# Binder mutations at the surface of a PAS domain protein

The binder covers a largely hydrophobic surface formed by the target's N-terminal helix, neighboring strands and surrounding loops. The target is a PAS domain-containing protein from Methylobacteriaceae, possibly represented by just one domain, and its partner is a 76-residue minibinder. All structures and binding effects here are computed, not measured.

Target sequence: MTIVELVQMFAEPLDVAVVVTDIDLERPGPTVLYANPAFARMSGYAVTEMLGSSPRLLQGPGTNRELTRMLARRLQAEGRFHGVLENYRKSGEAYLCEIDVRPILNREGGPAAFIAFEREVVRRRGRPSQSTAGRYRPLDPTTTACPVPLSAAGGVFT

Starting binder: MLLTKEEAKEFLRLQFPNYTEEEVEEYADIAASISDKFATPSLIDIYEEAAKEKEDEEVKEKILKLYKKVKEKLKQ

Backbone model:
């Protein structure tokens, strides 16, 4: 598949986690078409375990259901979502995942796939930030930032 | 888009030499959409370093020239 081949060429060497899914958002989907090594390291799942599965596999007891419903609605309506979710590694350990989802567009301008840029974050210590996005910082501050500037998207941060 | 359709076709030919011209034509718009997602100065620096490892000097030079053009577009 050309989408996977092209994304792999760009994403395979990156320290930011990258996942590509199809556009079928109904359960049990969406279906993972590609995940890079950084995603495997962050989630604890091997790439072969993720292919054909859904990113819903990462959800667990602490995952905010209102936030995952909003994710689905925004992908359905706009094809885009940016926010922080509580995910669970294969080990069962909870982690906060900043997720920035964008559509990959076909010739007609419609979505052919979704691509997600993900990195682990932690809540900032000390006084609460005035902005919800300012409540988080990357766990590893040397991790490449999401390629598309966050200022262009309305993020959902709790 | 940072890459024109013709630039996206050139990129596909350089990176995927086994693609037919029909495949290149078919995939150019998707390739441009994908490449735009990765077009930041810091990521392009990574891709330039990776391109230096290519054995074909002509392919290497053409890819690096294309990345340099993209970096110039980002400055505007």
């Amino acid at each position: 598949m050309t989408i996977v081949e092209l994304v792999q060429m760009f994403a395979e060497p990156l320290d930011v986690a990258v996942v590509v899914t199809d556009i079928d958002l109904e359960r049990p989907g969406p279906t993972v078409l590609y995940a890079n090594p950084a995603f495997a390291r962050m989630s604890g799942y091997a790439v072969t375990e993720m292919l054909g599965s859904s990113p819903r596999l990462l959800q667990g007891p602490g995952t905010n259901r209102e936030l995952t419903r909003m994710l689905a609605r925004r992908l359905q309506a706009e094809g885009r979502f940016h926010g922080v979710l509580e995910n669970y590694r294969k080990s069962g350990e909870a982690y906060l995942c900043e997720i920035d989802v964008r559509p990959i567009l076909n010739r007609e301008g419609g979505p052919a796939a979704f691509i997600a840029f993900e990195r682990e974050v932690v809540r900032r210590r000390g006084r609460p930030s005035q902005s919800t996005a300012g409540r988080y910082r990357p766990l590893d501050p040397t991790t490449t930032a999401c390629p598309v500037p966050l200022s262009a998207a309305g993020g959902v941060f709790t | 888009m940072l890459l024109t359709k013709e630039e996206a076709k050139e990129f596909l030919r350089l990176q995927f030499p086994n693609y037919t011209e029909e495949e290149v034509e078919e995939y150019a718009d998707i390739a441009a959409s994908i490449s735009d997602k990765f077009a930041t100065p810091s990521l392009i620096d990574i891709y330039e370093e990776a391109a230096k490892e290519k054995e074909d000097e002509e392919v290497k030079e053409k890819i690096l020239k294309l990345y340099k053009k993209v970096k110039e577009k980002l400055k505007q």

Each trial mutates the working design, the best binder so far. Residues belong to the binder unless marked as the target's.

## Trial 1: F11V/I34V/F38I/Y47V

Problem: F11, I34, F38 and Y47 all touch target F10. Consider F11V/I34V/F38I/Y47V. Does it raise, lower or preserve binding?

Solution: It lowers predicted binding sharply, leaving no reliable binding pose. Shrinking four side chains probably hollows out the interface, though no single mutation can be blamed.

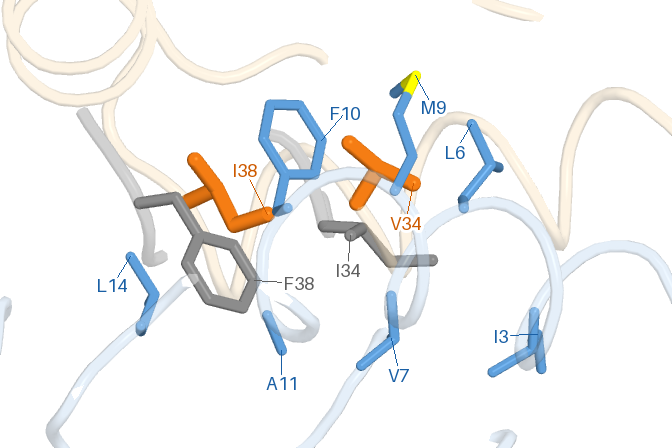
F38I and I34V overlaid on the earlier pose near target L6, V7, F10 and L14, with old side chains gray, new ones orange and target residues blue. Dashes in these pictures mark polar contacts in a single prediction; the text follows the consensus of the predictions, so the two can differ.

## Trial 2: Y47I

Problem: Y47 lies against target F10 and L14 and hydrogen-bonds to the former's backbone. Should we worry that Y47I might wreck binding?

Solution: Yes, binding is predicted to worsen greatly, and the binder's placement becomes uncertain. Isoleucine lacks the ring and hydroxyl that likely anchor this position.

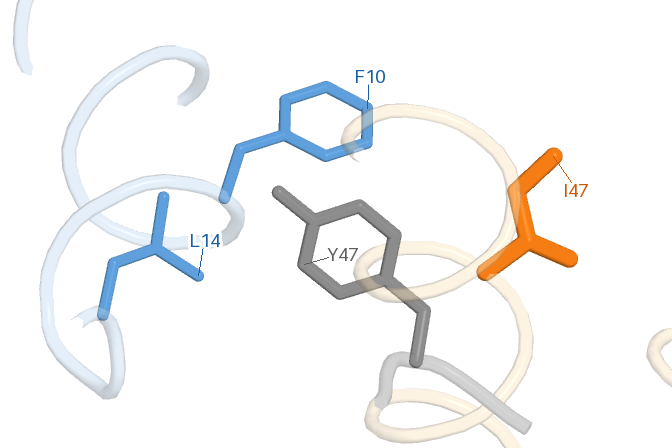
Y47I overlaid on the earlier pose, beside target F10 and L14.

## Trial 3: K5R

Problem: K5, in helix 1, has no consistent target contact. After K5R, does the binder bind more or less avidly?

Solution: More avidly, the prediction suggests, and K5R joins the working design. R5 sits near target R107, another positive charge, so the contacts do not explain the gain.

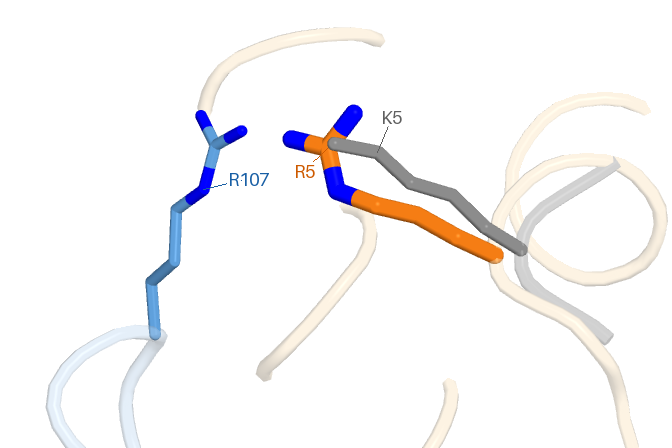
K5R with target R107.

## Trial 4: R5K/Y19I/A31M/Y47F

Problem: R5 is near target R107, loop residue Y19 hydrogen-bonds to target E5, A31 touches target L6, and Y47 bonds to target F10's backbone. Would R5K/Y19I/A31M/Y47F be preferred over the working design?

Solution: No, the working design is predicted to bind far better. The variant has no dependable pose. Losing both tyrosine hydrogen bonds may contribute, as may crowding at position 31 or reverting R5.

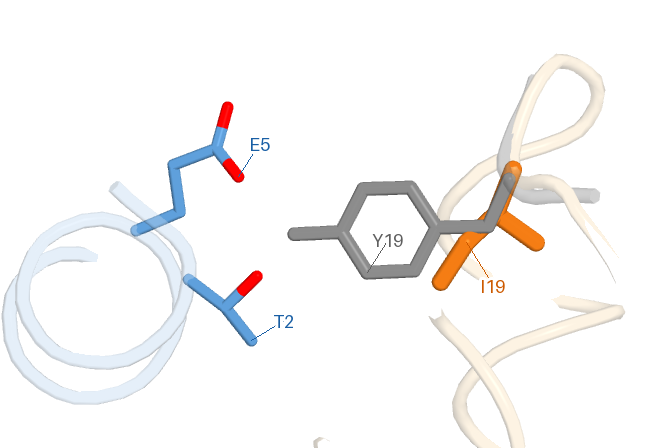
Y19I overlaid on the earlier pose, beside target T2 and E5.

## Trial 5: Y47R

Problem: Y47 reaches from helix 3 to target F10. Consider Y47R. Does it raise, lower or preserve binding?

Solution: It lowers modelled binding severely, and no clear pose emerges. Arginine can donate hydrogen bonds, but its flexible, charged side chain probably substitutes poorly for an aromatic ring here.

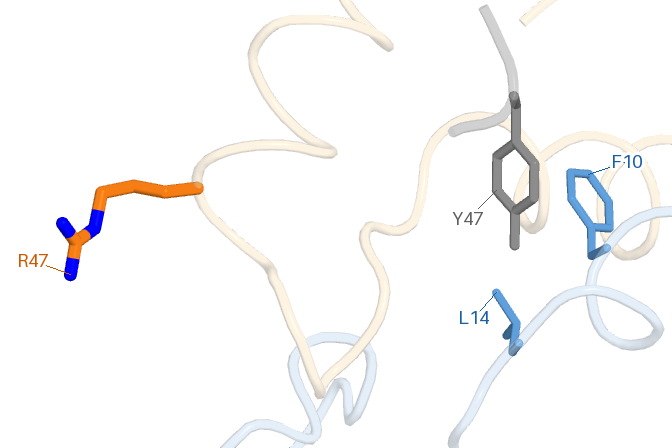
Y47R overlaid on the earlier pose, beside target F10 and L14.

## Trial 6: S35Q

Problem: S35, in helix 2, rests against target F10. Is there reason to fear that S35Q will spoil binding?

Solution: Yes, binding is predicted to be much worse, with no trustworthy pose. Glutamine's long, polar side chain may be hard to bury against that hydrophobic ring.

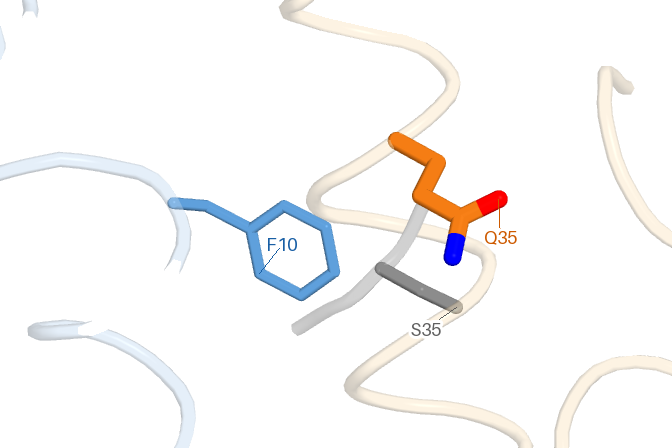
S35Q with target F10.

## Trial 7: F11H/Y19N/I30W/F38L

Problem: F11 touches target M9 and F10, Y19 target T2 and E5, and I30 target I3. F38 nestles among target F10, A11, L14, I115 and F117. After F11H/Y19N/I30W/F38L, is binding more or less avid?

Solution: Far less avid, by prediction, and the binder cannot be placed reliably. Weakened aromatic packing is a plausible cause, but the four effects cannot be separated.

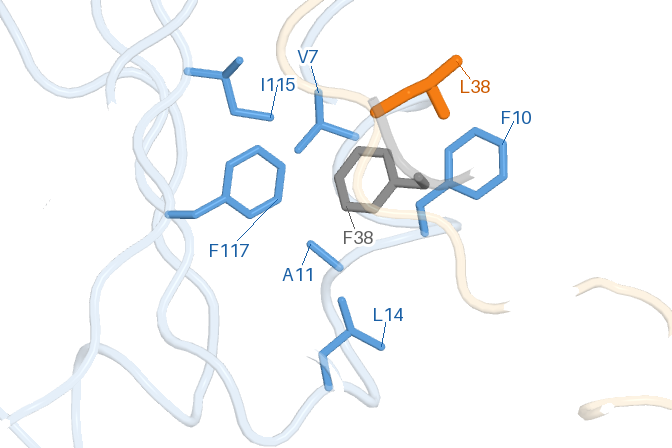
F38L overlaid on the earlier pose, among target F10, L14, I115 and F117.

## Trial 8: Y27F/D29E/I30M/L43K

Problem: Y27 and I30 touch target T2 and I3 respectively, D29 forms a salt bridge with target R107, and L43 contacts target L14 and A145. Would Y27F/D29E/I30M/L43K be preferred for engaging the target?

Solution: No, the working design has much better computed binding. The variant's pose is unresolved. Placing a charge in L43's nonpolar surroundings is one possible cause.

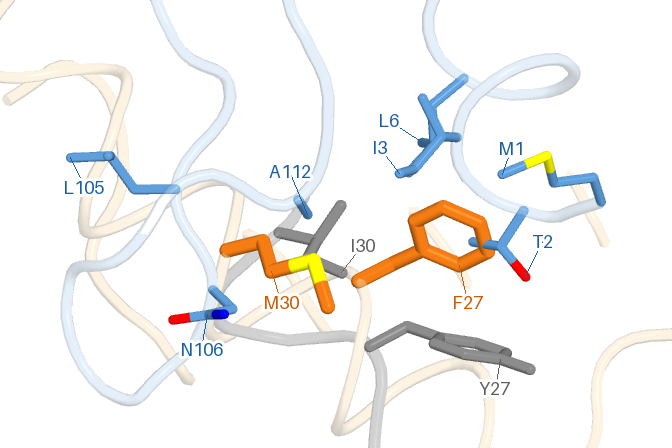
I30M and Y27F overlaid on the earlier pose, near target T2, I3, L6 and A112.

## Trial 9: R5D/I34W/S35Y/K37Y

Problem: R5 lies near target R107, I34 contacts the target's first helix and I104, and S35 meets target F10. K37 lies along the target's strands, hydrogen-bonding to its P103 backbone. Consider R5D/I34W/S35Y/K37Y. Does binding rise, fall or hold?

Solution: Predicted binding falls steeply, without a credible pose. Three bulky aromatics close together on helix 2 may overfill the interface.

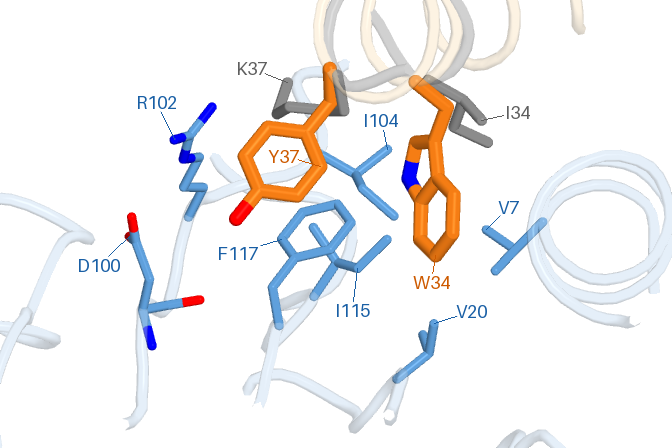
I34W and K37Y overlaid on the earlier pose, near target V7, R102, I104 and F117.

## Trial 10: S42L

Problem: Loop residue S42 grazes target T144. Should we worry that S42L might harm binding?

Solution: Yes, binding is predicted to worsen. L42 only brushes target T144 and A145, while A31 loses contact with target L6. Leucine probably finds too little surface to bury itself against.

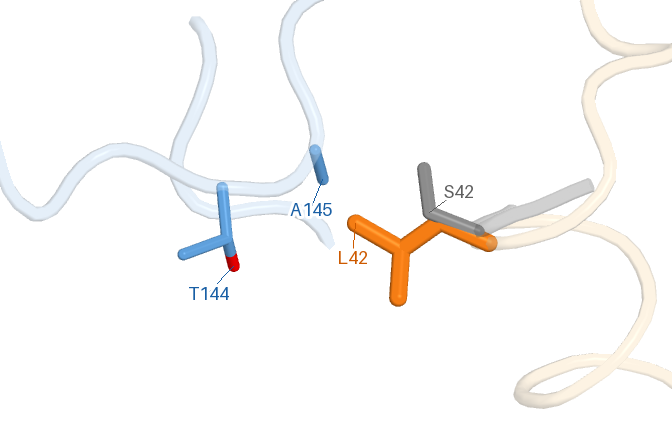
S42L with target T144 and A145.

## Trial 11: F11V/L12A/S42V/Y47T

Problem: F11 and L12 together cover target L6, M9 and F10, S42 skims target T144, and Y47 bonds to target F10's backbone. After F11V/L12A/S42V/Y47T, does the binder hold on more or less avidly?

Solution: Much less avidly in the prediction, which yields no secure pose. Trimming three interface side chains likely strips packing from the target's helix.

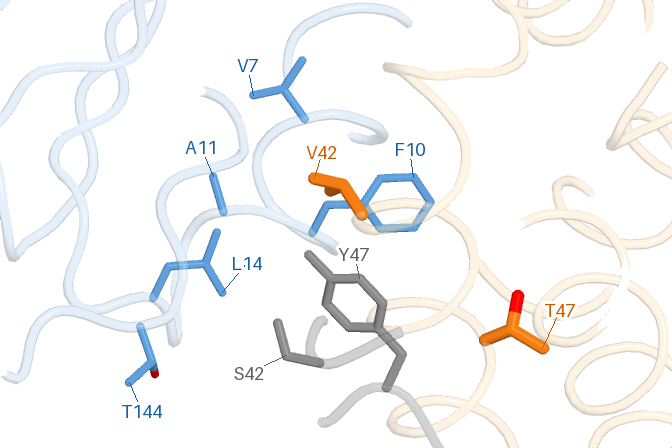
S42V and Y47T overlaid on the earlier pose, near target F10, L14 and T144.

## Trial 12: S42E

Problem: S42 makes only glancing contact with target T144. Would S42E be preferred over the working design?

Solution: Yes, it is predicted to bind better and is carried forward. E42 has no lasting target contact; elsewhere, E25 gains a salt bridge with target R107 and A31 loses contact with target L6. Glutamate may suit an exposed loop, making the benefit indirect.

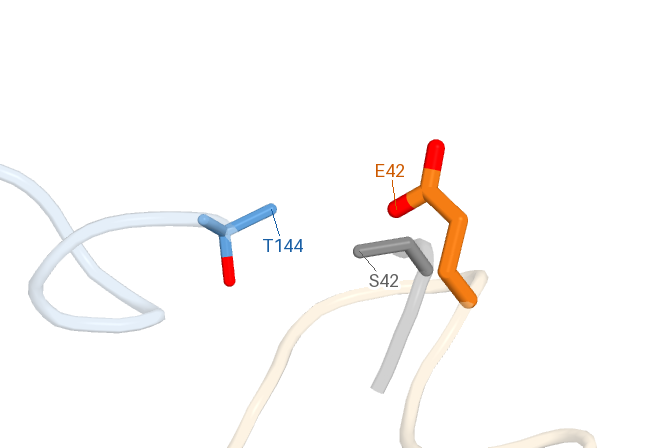
S42E with target T144.

## Trial 13: S35I/K37I/I46L/A50K

Problem: S35 touches target F10, while K37 contacts target R102, I115 and F117 and bonds to target P103's backbone. I46 grazes target P13 and L14, and A50 has no regular partner. Consider S35I/K37I/I46L/A50K. Does it raise, lower or preserve binding?

Solution: It raises predicted binding, and all four mutations enter the working design. I35 still meets target F10, I37 gives up the hydrogen bond and rests on target I104 and F117, L46 brushes target L14, and K50 reaches target P13. I30 also gains target A112, and F38 target V7. Better hydrophobic fit is a likely reason, though no mutation earns individual credit.

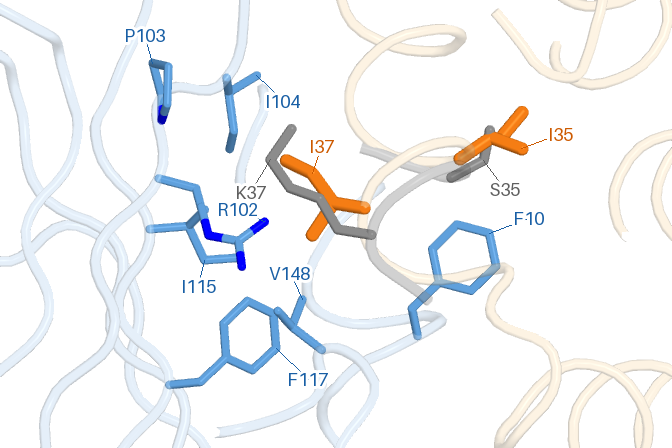
K37I and S35I with target F10, P103, I104 and F117.

## Trial 14: D29I

Problem: D29, in helix 2, lies against target R107. Should we fear that D29I will wreck binding?

Solution: No, predicted binding is about the same, and the working design keeps D29. I29 touches target N106 and R107, suggesting that packing can stand in for a negative charge here.

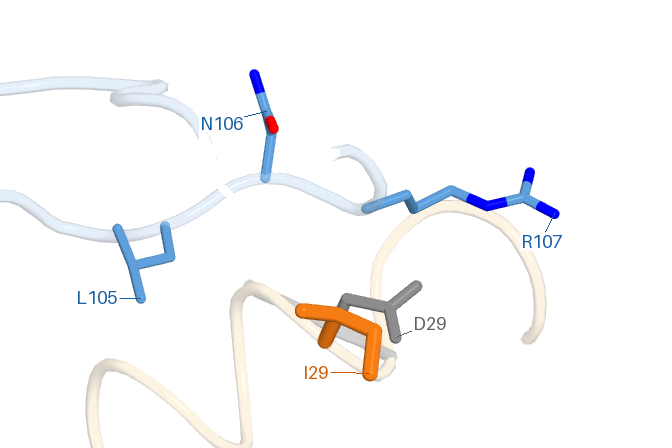
D29I with target L105, N106 and R107.

## Trial 15: E25D

Problem: E25, in helix 2, now contacts target R107 only lightly. After E25D, is binding more or less avid?

Solution: Apparently neither; computed binding looks unchanged, so E25 stays. D25 forms a salt bridge and a backbone hydrogen bond with target R107. Such bonds may add little where water competes for them.

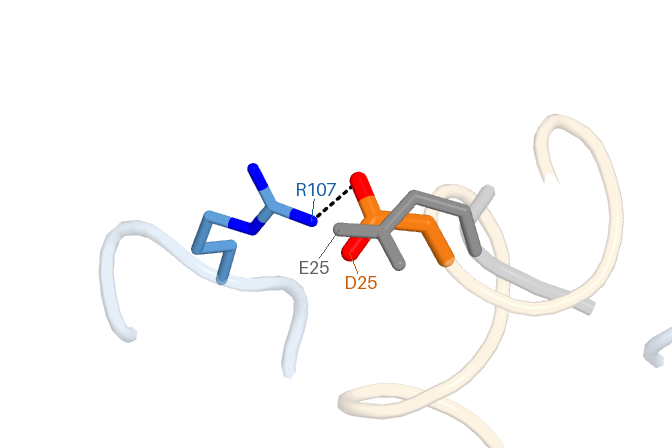
E25D with target R107.

## Trial 16: Y47L

Problem: Y47 still touches target F10 and bonds to its backbone. Would Y47L be preferred over the working design?

Solution: No, the working design is predicted to bind far better. L47 still touches target F10 but lacks the hydrogen bond. L46 replaces K50 against target P13, and T40 gains target P149. Hydrophobic contact alone seems insufficient at position 47.

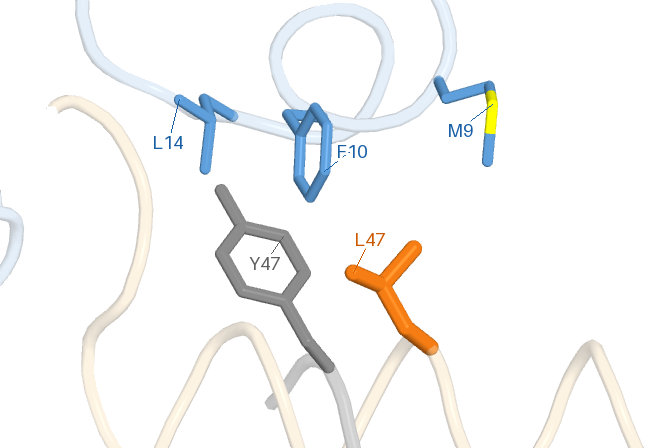
Y47L with target M9, F10 and L14.

## What this target wants from a binder

The best design carries K5R/S35I/K37I/S42E/I46L/A50K. It has a confidently modelled interface and is predicted to bind far better than the start.

Final sequence: MLLTREEAKEFLRLQFPNYTEEEVEEYADIAASIIDIFATPELIDLYEEKAKEKEDEEVKEKILKLYKKVKEKLKQ

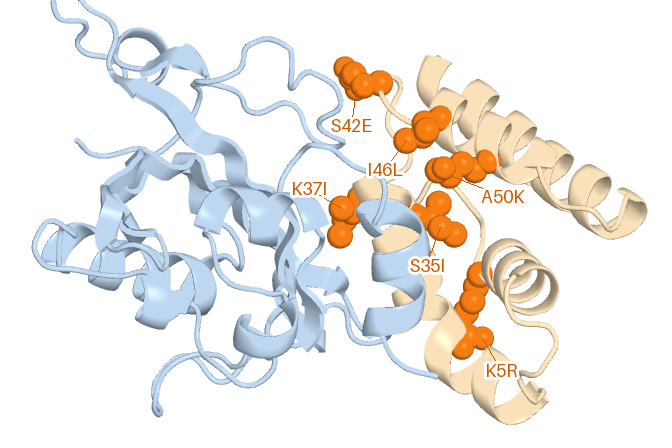
The final complex, with the target pale blue, the binder pale orange and side chains that differ from the start as orange spheres.

The predictions favor a hydrophobic cluster around target F10, built from aromatic F11, F38 and Y47 and aliphatic I34 and I35. Tyrosine at 47 has the clearest support: it offers a ring and a hydrogen bond to the target's backbone, and isoleucine, arginine and leucine each fare far worse. Evidence for the other four comes from contacts and grouped mutations.

Around that cluster, the favored design uses nonpolar L12 and F16 on the target's helix, I37 on its strands and L43 on its loops. Y19 and S33 supply hydrogen bonds to target E5 and L105 respectively. At the edge, the predictions prefer arginine at 5 and glutamate at 42, and are indifferent to E25D and D29I.

They argue against glutamine at 35, leucine at 42, shrinking several core side chains together, and the combination that loads helix 2 with large aromatics.